The target is ribonuclease PH from Cryobacterium, possibly a single domain of it: MNKRAVLKKIRDAAKARGLDYREVELTNHTGIVVGETRSTIGRHSEVAEGTARAFYKQFEKELGKGWWR

The starting binder is a nanobody, numbered sequentially along its chain: QVQLVESGGGLVQAGGSLRLSCAASGNSFGLMEVGWYRQTPGSQRELVATIEWQGNGYAGNTNYVDSVKGRFTISGDNAKNTVYLQMSSLKPEDTAVYYCNLLVYSRRTRRFEHYWGQGTQVTVSS

Co-folded model of the target and the binder:
Amino acid sequence: MNKRAVLKKIRDAAKARGLDYREVELTNHTGIVVGETRSTIGRHSEVAEGTARAFYKQFEKELGKGWWR
Amino acid sequence: QVQLVESGGGLVQAGGSLRLSCAASGNSFGLMEVGWYRQTPGSQRELVATIEWQGNGYAGNTNYVDSVKGRFTISGDNAKNTVYLQMSSLKPEDTAVYYCNLLVYSRRTRRFEHYWGQGTQVTVSS
Repeated sequence: MNKRAVLKKIRDAAKARGLDYREVELTNHTGIVVGETRSTIGRHSEVAEGTARAFYKQFEKELGKGWWR
Repeated sequence: QVQLVESGGGLVQAGGSLRLSCAASGNSFGLMEVGWYRQTPGSQRELVATIEWQGNGYAGNTNYVDSVKGRFTISGDNAKNTVYLQMSSLKPEDTAVYYCNLLVYSRRTRRFEHYWGQGTQVTVSS
């Protein structure tokens, strides 16, 4: 899956809920903040499907259970 | 506002060990990454090690400058909001002032902010 598409999906869902979405480049990864939740994603443009699903799940507190479908 | 307390420096013989601590406190921020840096007089501050925060704690996403690989270990204790630099097999060339740098996200200001410690001296004698 495309990293930009994964991040856009999170950003759009955050915006719909009035939550901040922020990105920062760390030493090894891209750091992502949505509301009070923080996580990281690799810098490669391709993201494995299972990795993308696990990443979406980390934001369930902010975006809702199963928010990505 | 973030408060930062460094500790653990001192004098040690070559081959010895020290553990540096960098304790962060405060509310309304998210810790993104911690770095340890060192500086000798007349030189620029150089990166030593970093650790990235992931999810609910410090993850194993670490980076080290080549000269310390296998001798230094960066780690975190999420319960204490503290990051450690375990230094082993110390050499005289490790003598420097060591600084902790925090990269945080502030919910209050909605910005990424860097905080530096005041530094702690590490002196390794032969």

All structures and binding changes here were computed from predicted interfaces, not measured.

The first candidate, Arg107Lys in the binder's CDR3, was predicted to be harmless. Arginine had rested against the target's Glu36, and lysine formed a salt bridge with it. Either long, positive side chain seemed to suit this acidic loop residue. The starting design remained the template, the design to which each new swap was applied.

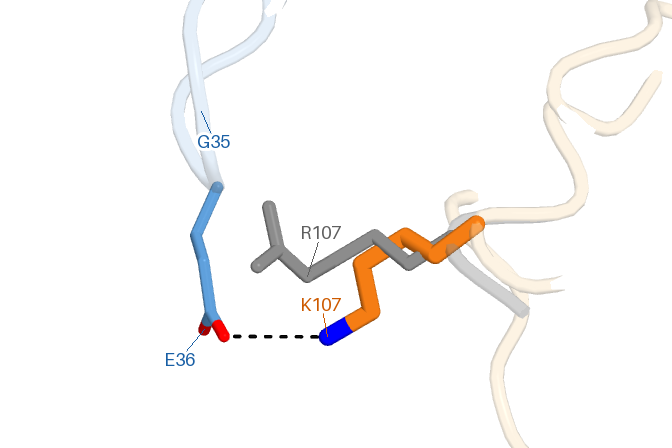
Arg107Lys near target Gly35 and Glu36, with the old side chain gray, the new one orange and target residues blue. The close-ups each come from a single predicted structure, whose polar contacts are dashed; the text counts only contacts that most of the models share.

Tyr105Glu, also in CDR3, left predicted binding about the same. Tyrosine had hydrogen-bonded to the target's Asp20 and lain against Arg22 and Val33. Glutamate traded those contacts for a salt bridge to Arg22, which may have offset the loss. The swap was not kept.

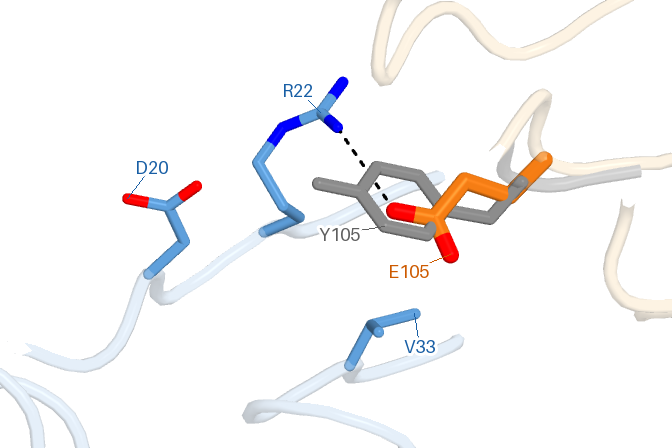
Tyr105Glu with target Asp20, Arg22 and Val33.

Pairing Glu33Val in CDR1 with Gly55Ile in CDR2 was predicted to be very harmful. The binder's Glu33 had touched target Leu26 and hydrogen-bonded to both the side chain and backbone of Thr27, while Gly55 had made a backbone-to-backbone bond with target Arg38. Valine cannot supply side-chain hydrogen bonds, but the candidate could not be placed reliably, and neither swap could be singled out.

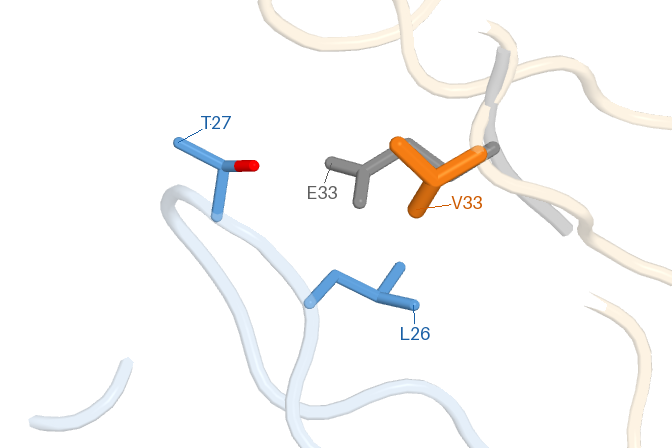
Glu33Val, laid onto the earlier pose, with target Leu26 and Thr27.

Leu31Pro in CDR1 was computed to be neutral and was set aside. Leucine had hydrogen-bonded to the target's Arg38 through its backbone, and proline did likewise. A contact made by the main chain can survive a very different side chain.

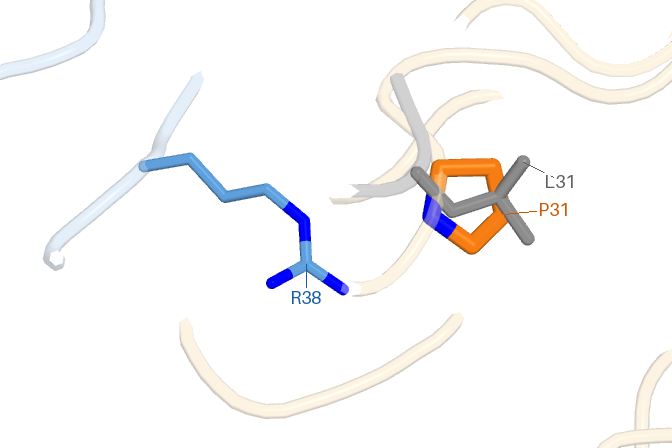
Leu31Pro with target Arg38.

Predicted binding also held steady with Phe112Leu in CDR3. Phenylalanine had covered the target's strand residues Arg22, Glu23, Val24 and Val33, whereas the smaller leucine met Val24 and Leu26. It still found hydrophobic partners, and new CDR2 contacts with target Ser39 and Thr40 may have helped compensate. The template stayed unchanged.

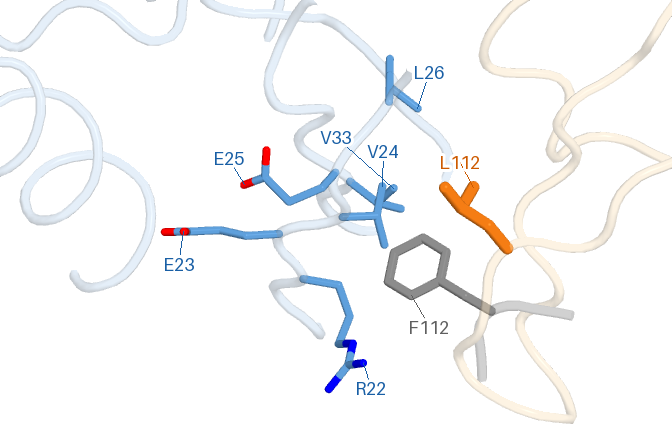
Phe112Leu with target Arg22, Val24, Leu26 and Val33.

The candidate carrying Gln54Ser in CDR2 was predicted to bind more tightly. Glutamine had hydrogen-bonded to the target's Thr40, while serine only grazed Ser39 and Thr40, and the binder's Gly55 lost its backbone bond to target Arg38. These contacts did not explain the gain. This candidate became the template.

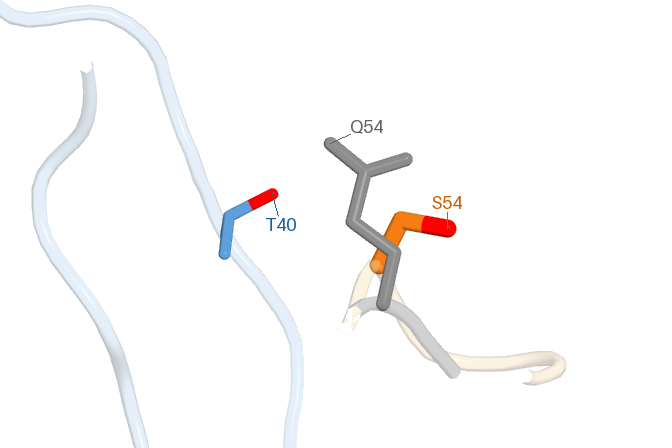
Gln54Ser with target Thr40.

Ser28Pro and Leu31Phe, both in CDR1, were together computed to be unfavorable. Serine had only brushed the target's Arg38, and proline made no lasting contact, while phenylalanine preserved the backbone bond to Arg38. So little changed that the cause was unclear, though either swap might have strained the loop.

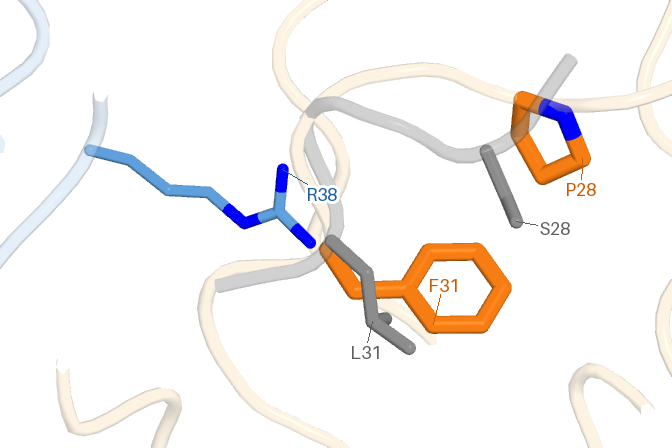
Ser28Pro and Leu31Phe with target Arg38.

Met32Lys in CDR1 was predicted to weaken binding greatly. Methionine had nestled against the target's Gly31, Val33 and Arg38, and with lysine no dependable binding arrangement emerged. The two side chains are similar in length, so the likely problem was a positive charge on a largely nonpolar patch beside an arginine.

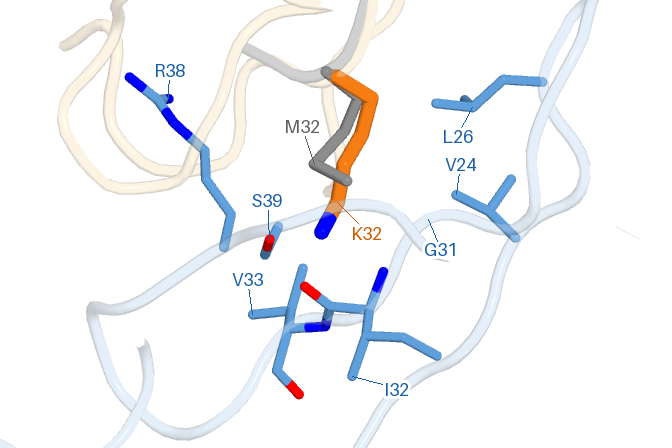
Met32Lys, laid onto the earlier pose, with target Gly31, Val33, Arg38 and their neighbors.

With Phe112Trp, the nanobody was predicted to bind more weakly. Tryptophan retained phenylalanine's partners and added a hydrogen bond to the backbone of target Glu23. However, the binder's Tyr105 lost touch with target Val33, and its Arg110 lost a salt bridge to target Asp20. The larger ring may have disturbed its CDR3 neighbors, costing more than the new bond returned.

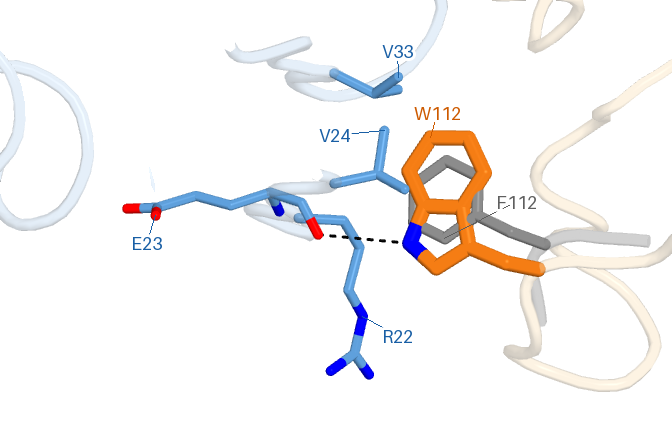
Phe112Trp with target Arg22, Glu23, Val24 and Val33.

Gly30Leu in CDR1 was predicted to be helpful. Glycine, lacking a side chain, had scarcely reached the target's Arg38, whereas leucine lay against Glu36. The backbone bond between binder Gly55 and target Arg38 also returned. Leucine probably covered surface that had gone unused, and it joined Ser54 in the template.

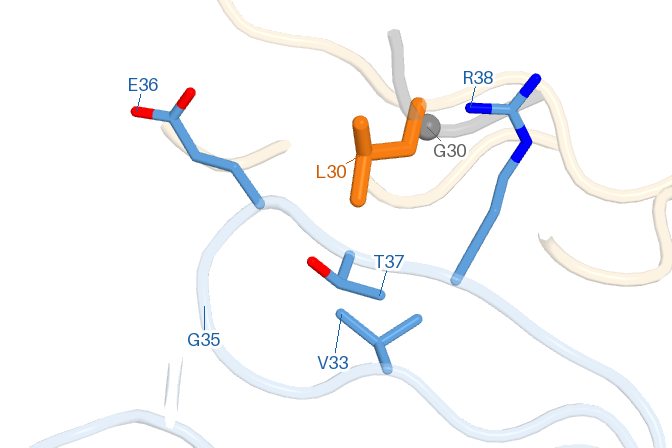
Gly30Leu with target Val33 and Gly35 through Arg38.

Combining Met32His with Phe112Gln was computed to be strongly unfavorable. The binder's methionine and phenylalanine had both leaned on target Val33 and the surrounding strands, and their replacements left the complex without a trustworthy structure. Making this hydrophobic contact polar was a plausible cause, though each swap's share was unknown.

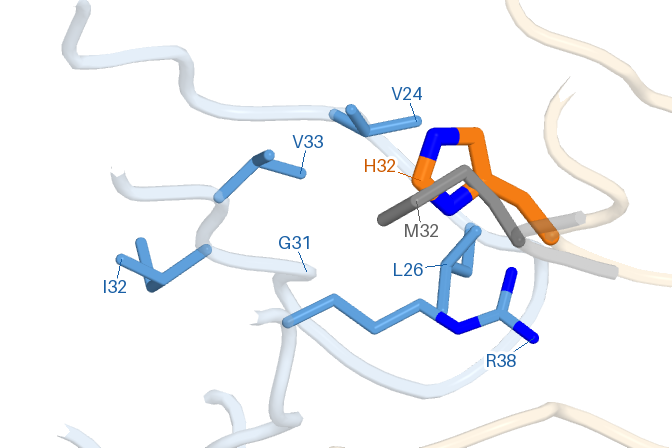
Met32His with target Val24, Leu26, Gly31, Val33 and Arg38.

Leu31Phe together with Phe112Leu was predicted to bind far more weakly. Binder position 31 kept its backbone bond to target Arg38, but Leu112 touched only target Val24, giving up Arg22, Glu23 and Val33. Phe112Leu had looked harmless alone on an earlier template, where it also reached target Leu26. Its tolerance may have depended on context, or Phe31 may have carried a cost of its own.

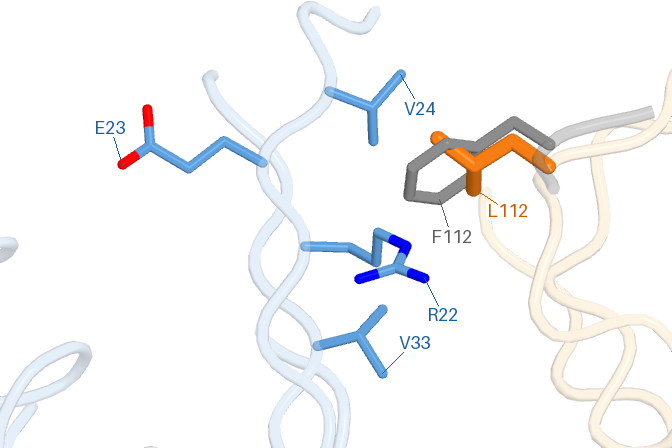
Phe112Leu with target Arg22, Glu23, Val24 and Val33.

The CDR2 pair Trp53Leu and Gly55Tyr was predicted to strengthen binding. Leucine stayed against the target's Arg38, as tryptophan had. Tyrosine gave up glycine's backbone bond but reached Thr37 on the target's strand and Gln58 on its helix. The binder's Ser54 also gained hydrogen bonds to target Arg38 and the Thr40 backbone. The broader contact plausibly helped, although neither swap was tested alone. Both entered the template.

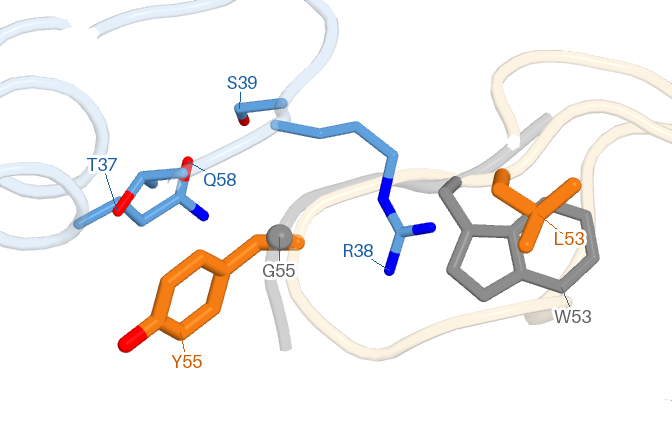
Trp53Leu and Gly55Tyr with target Thr37, Arg38, Ser39 and Gln58.

Glu33Lys was predicted to be harmful. Lysine still touched the target's Leu26 and hydrogen-bonded to the Thr27 side chain, but it lost glutamate's bond to the Thr27 backbone. Binder Glu52 also lost its close fit against target His29. This loop appeared to prefer a hydrogen-bond acceptor, a role that lysine's charged amine cannot fill.

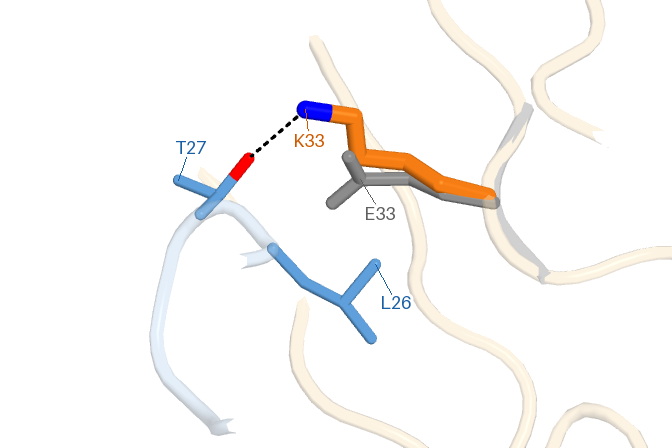
Glu33Lys with target Leu26 and Thr27.

Leu31Ala made no appreciable difference to predicted binding and was not adopted. The backbone bond to the target's Arg38 persisted, as it had with proline, again suggesting that the leucine side chain contributed little.

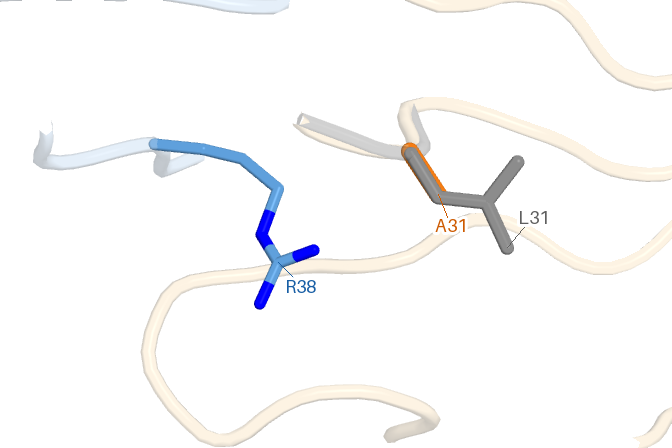
Leu31Ala with target Arg38.

Leu53Ile with Tyr55Gln was predicted to weaken binding sharply. Isoleucine still met the target's Arg38. Glutamine replaced the ring's contact with Thr37 and Gln58 by hydrogen bonds to the backbones of Arg38 and Gln58, while the binder's Ser54 lost its bonds to target Arg38 and Thr40. Losing the ring, or branching close to the backbone at position 53, may have unsettled CDR2.

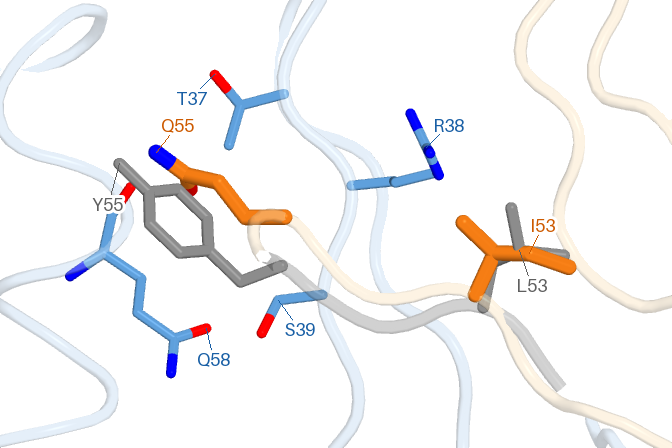
Leu53Ile and Tyr55Gln with target Thr37, Arg38, Ser39 and Gln58.

Leu53Phe was computed to be neither favorable nor unfavorable. Phenylalanine lay against the target's Arg38 just as leucine had, suggesting that either nonpolar shape could cover the arginine's long side chain. The template kept leucine.

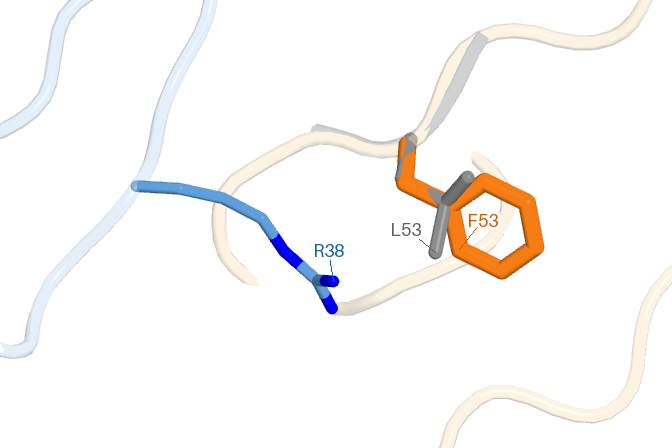
Leu53Phe with target Arg38.

Tyr55Phe was predicted to be harmless, and the template retained tyrosine. Phenylalanine preserved the contacts with the target's Thr37 and Gln58 and added a backbone-to-backbone bond with Arg38. The hydroxyl therefore seemed dispensable, with the ring providing the useful contact.

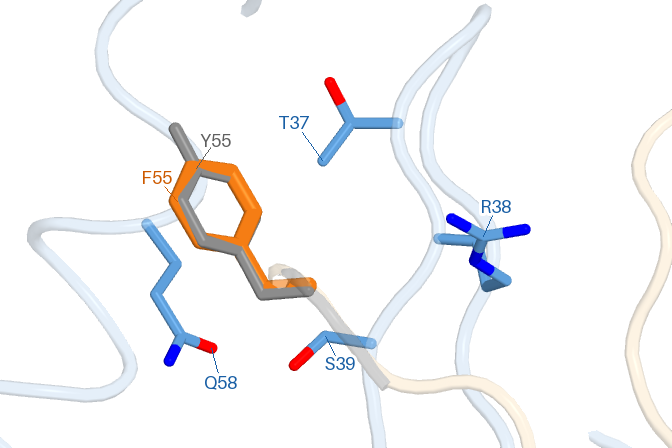
Tyr55Phe with target Thr37, Arg38, Ser39 and Gln58.

Leu31Tyr combined with Tyr105Pro was computed to be highly unfavorable. Binder position 31 again kept its backbone bond to target Arg38. Pro105 touched target Val33 but lost tyrosine's hydrogen bond to Asp20 and its contact with Arg22, and binder Ser54 let go of target Thr40. Unlike the earlier glutamate, proline offered Arg22 no salt bridge in return. Still, every candidate with an aromatic residue at position 31 had fared poorly, so the blame could not be assigned.

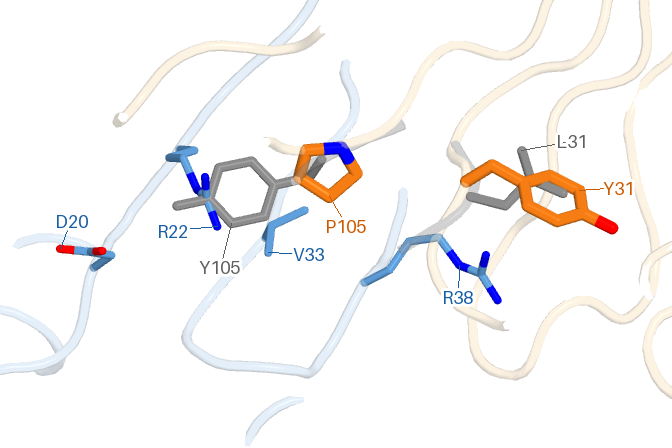
Leu31Tyr and Tyr105Pro with target Asp20, Arg22, Val33 and Arg38.

The best design overall carried Gly30Leu, Trp53Leu, Gln54Ser and Gly55Tyr. It had a confidently modelled interface and was predicted to bind far more tightly than the starting nanobody: QVQLVESGGGLVQAGGSLRLSCAASGNSFLLMEVGWYRQTPGSQRELVATIELSYNGYAGNTNYVDSVKGRFTISGDNAKNTVYLQMSSLKPEDTAVYYCNLLVYSRRTRRFEHYWGQGTQVTVSS

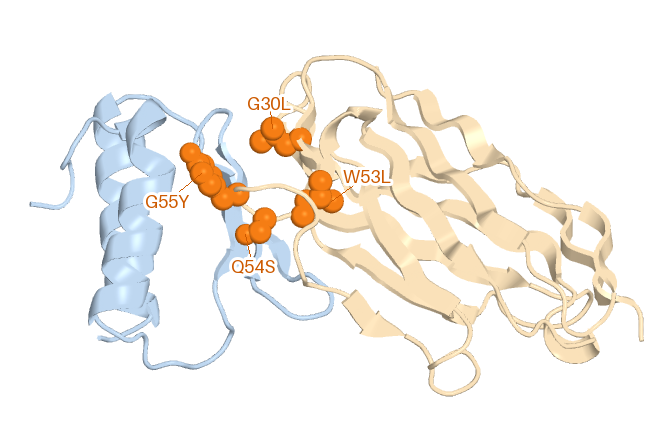
The final complex, with the target pale blue, the binder pale orange and side chains that differ from the start as orange spheres.

Overall, the predictions favored nonpolar coverage of the target's strands, with hydrogen bonds and salt bridges around the edges. Binder Met32 and Phe112 suited the patch around target Val33, and Leu30 extended that coverage to Glu36. In CDR2, the preferred combination was leucine or phenylalanine at position 53 against target Arg38, a small serine at 54 beside Thr40, and an aromatic ring at 55 against Thr37 and Gln58.

Among the polar contacts, the target's Thr27 favored glutamate at binder position 33, and Glu36 accepted arginine or lysine at 107. Binder Glu52 bonded to the target loop from Thr27 to His29, and Arg110 paired with target Asp20, though neither was varied. Binder position 105 tolerated tyrosine or glutamate beside target Arg22, and position 31 worked through its backbone.

The predictions argued against lysine at binder positions 32 or 33 and tryptophan at 112. Less certainly, because these swaps came only in pairs, they also discouraged polar replacements in the hydrophobic patch, glutamine in place of the ring at 55, proline at 105 and aromatic residues at 31.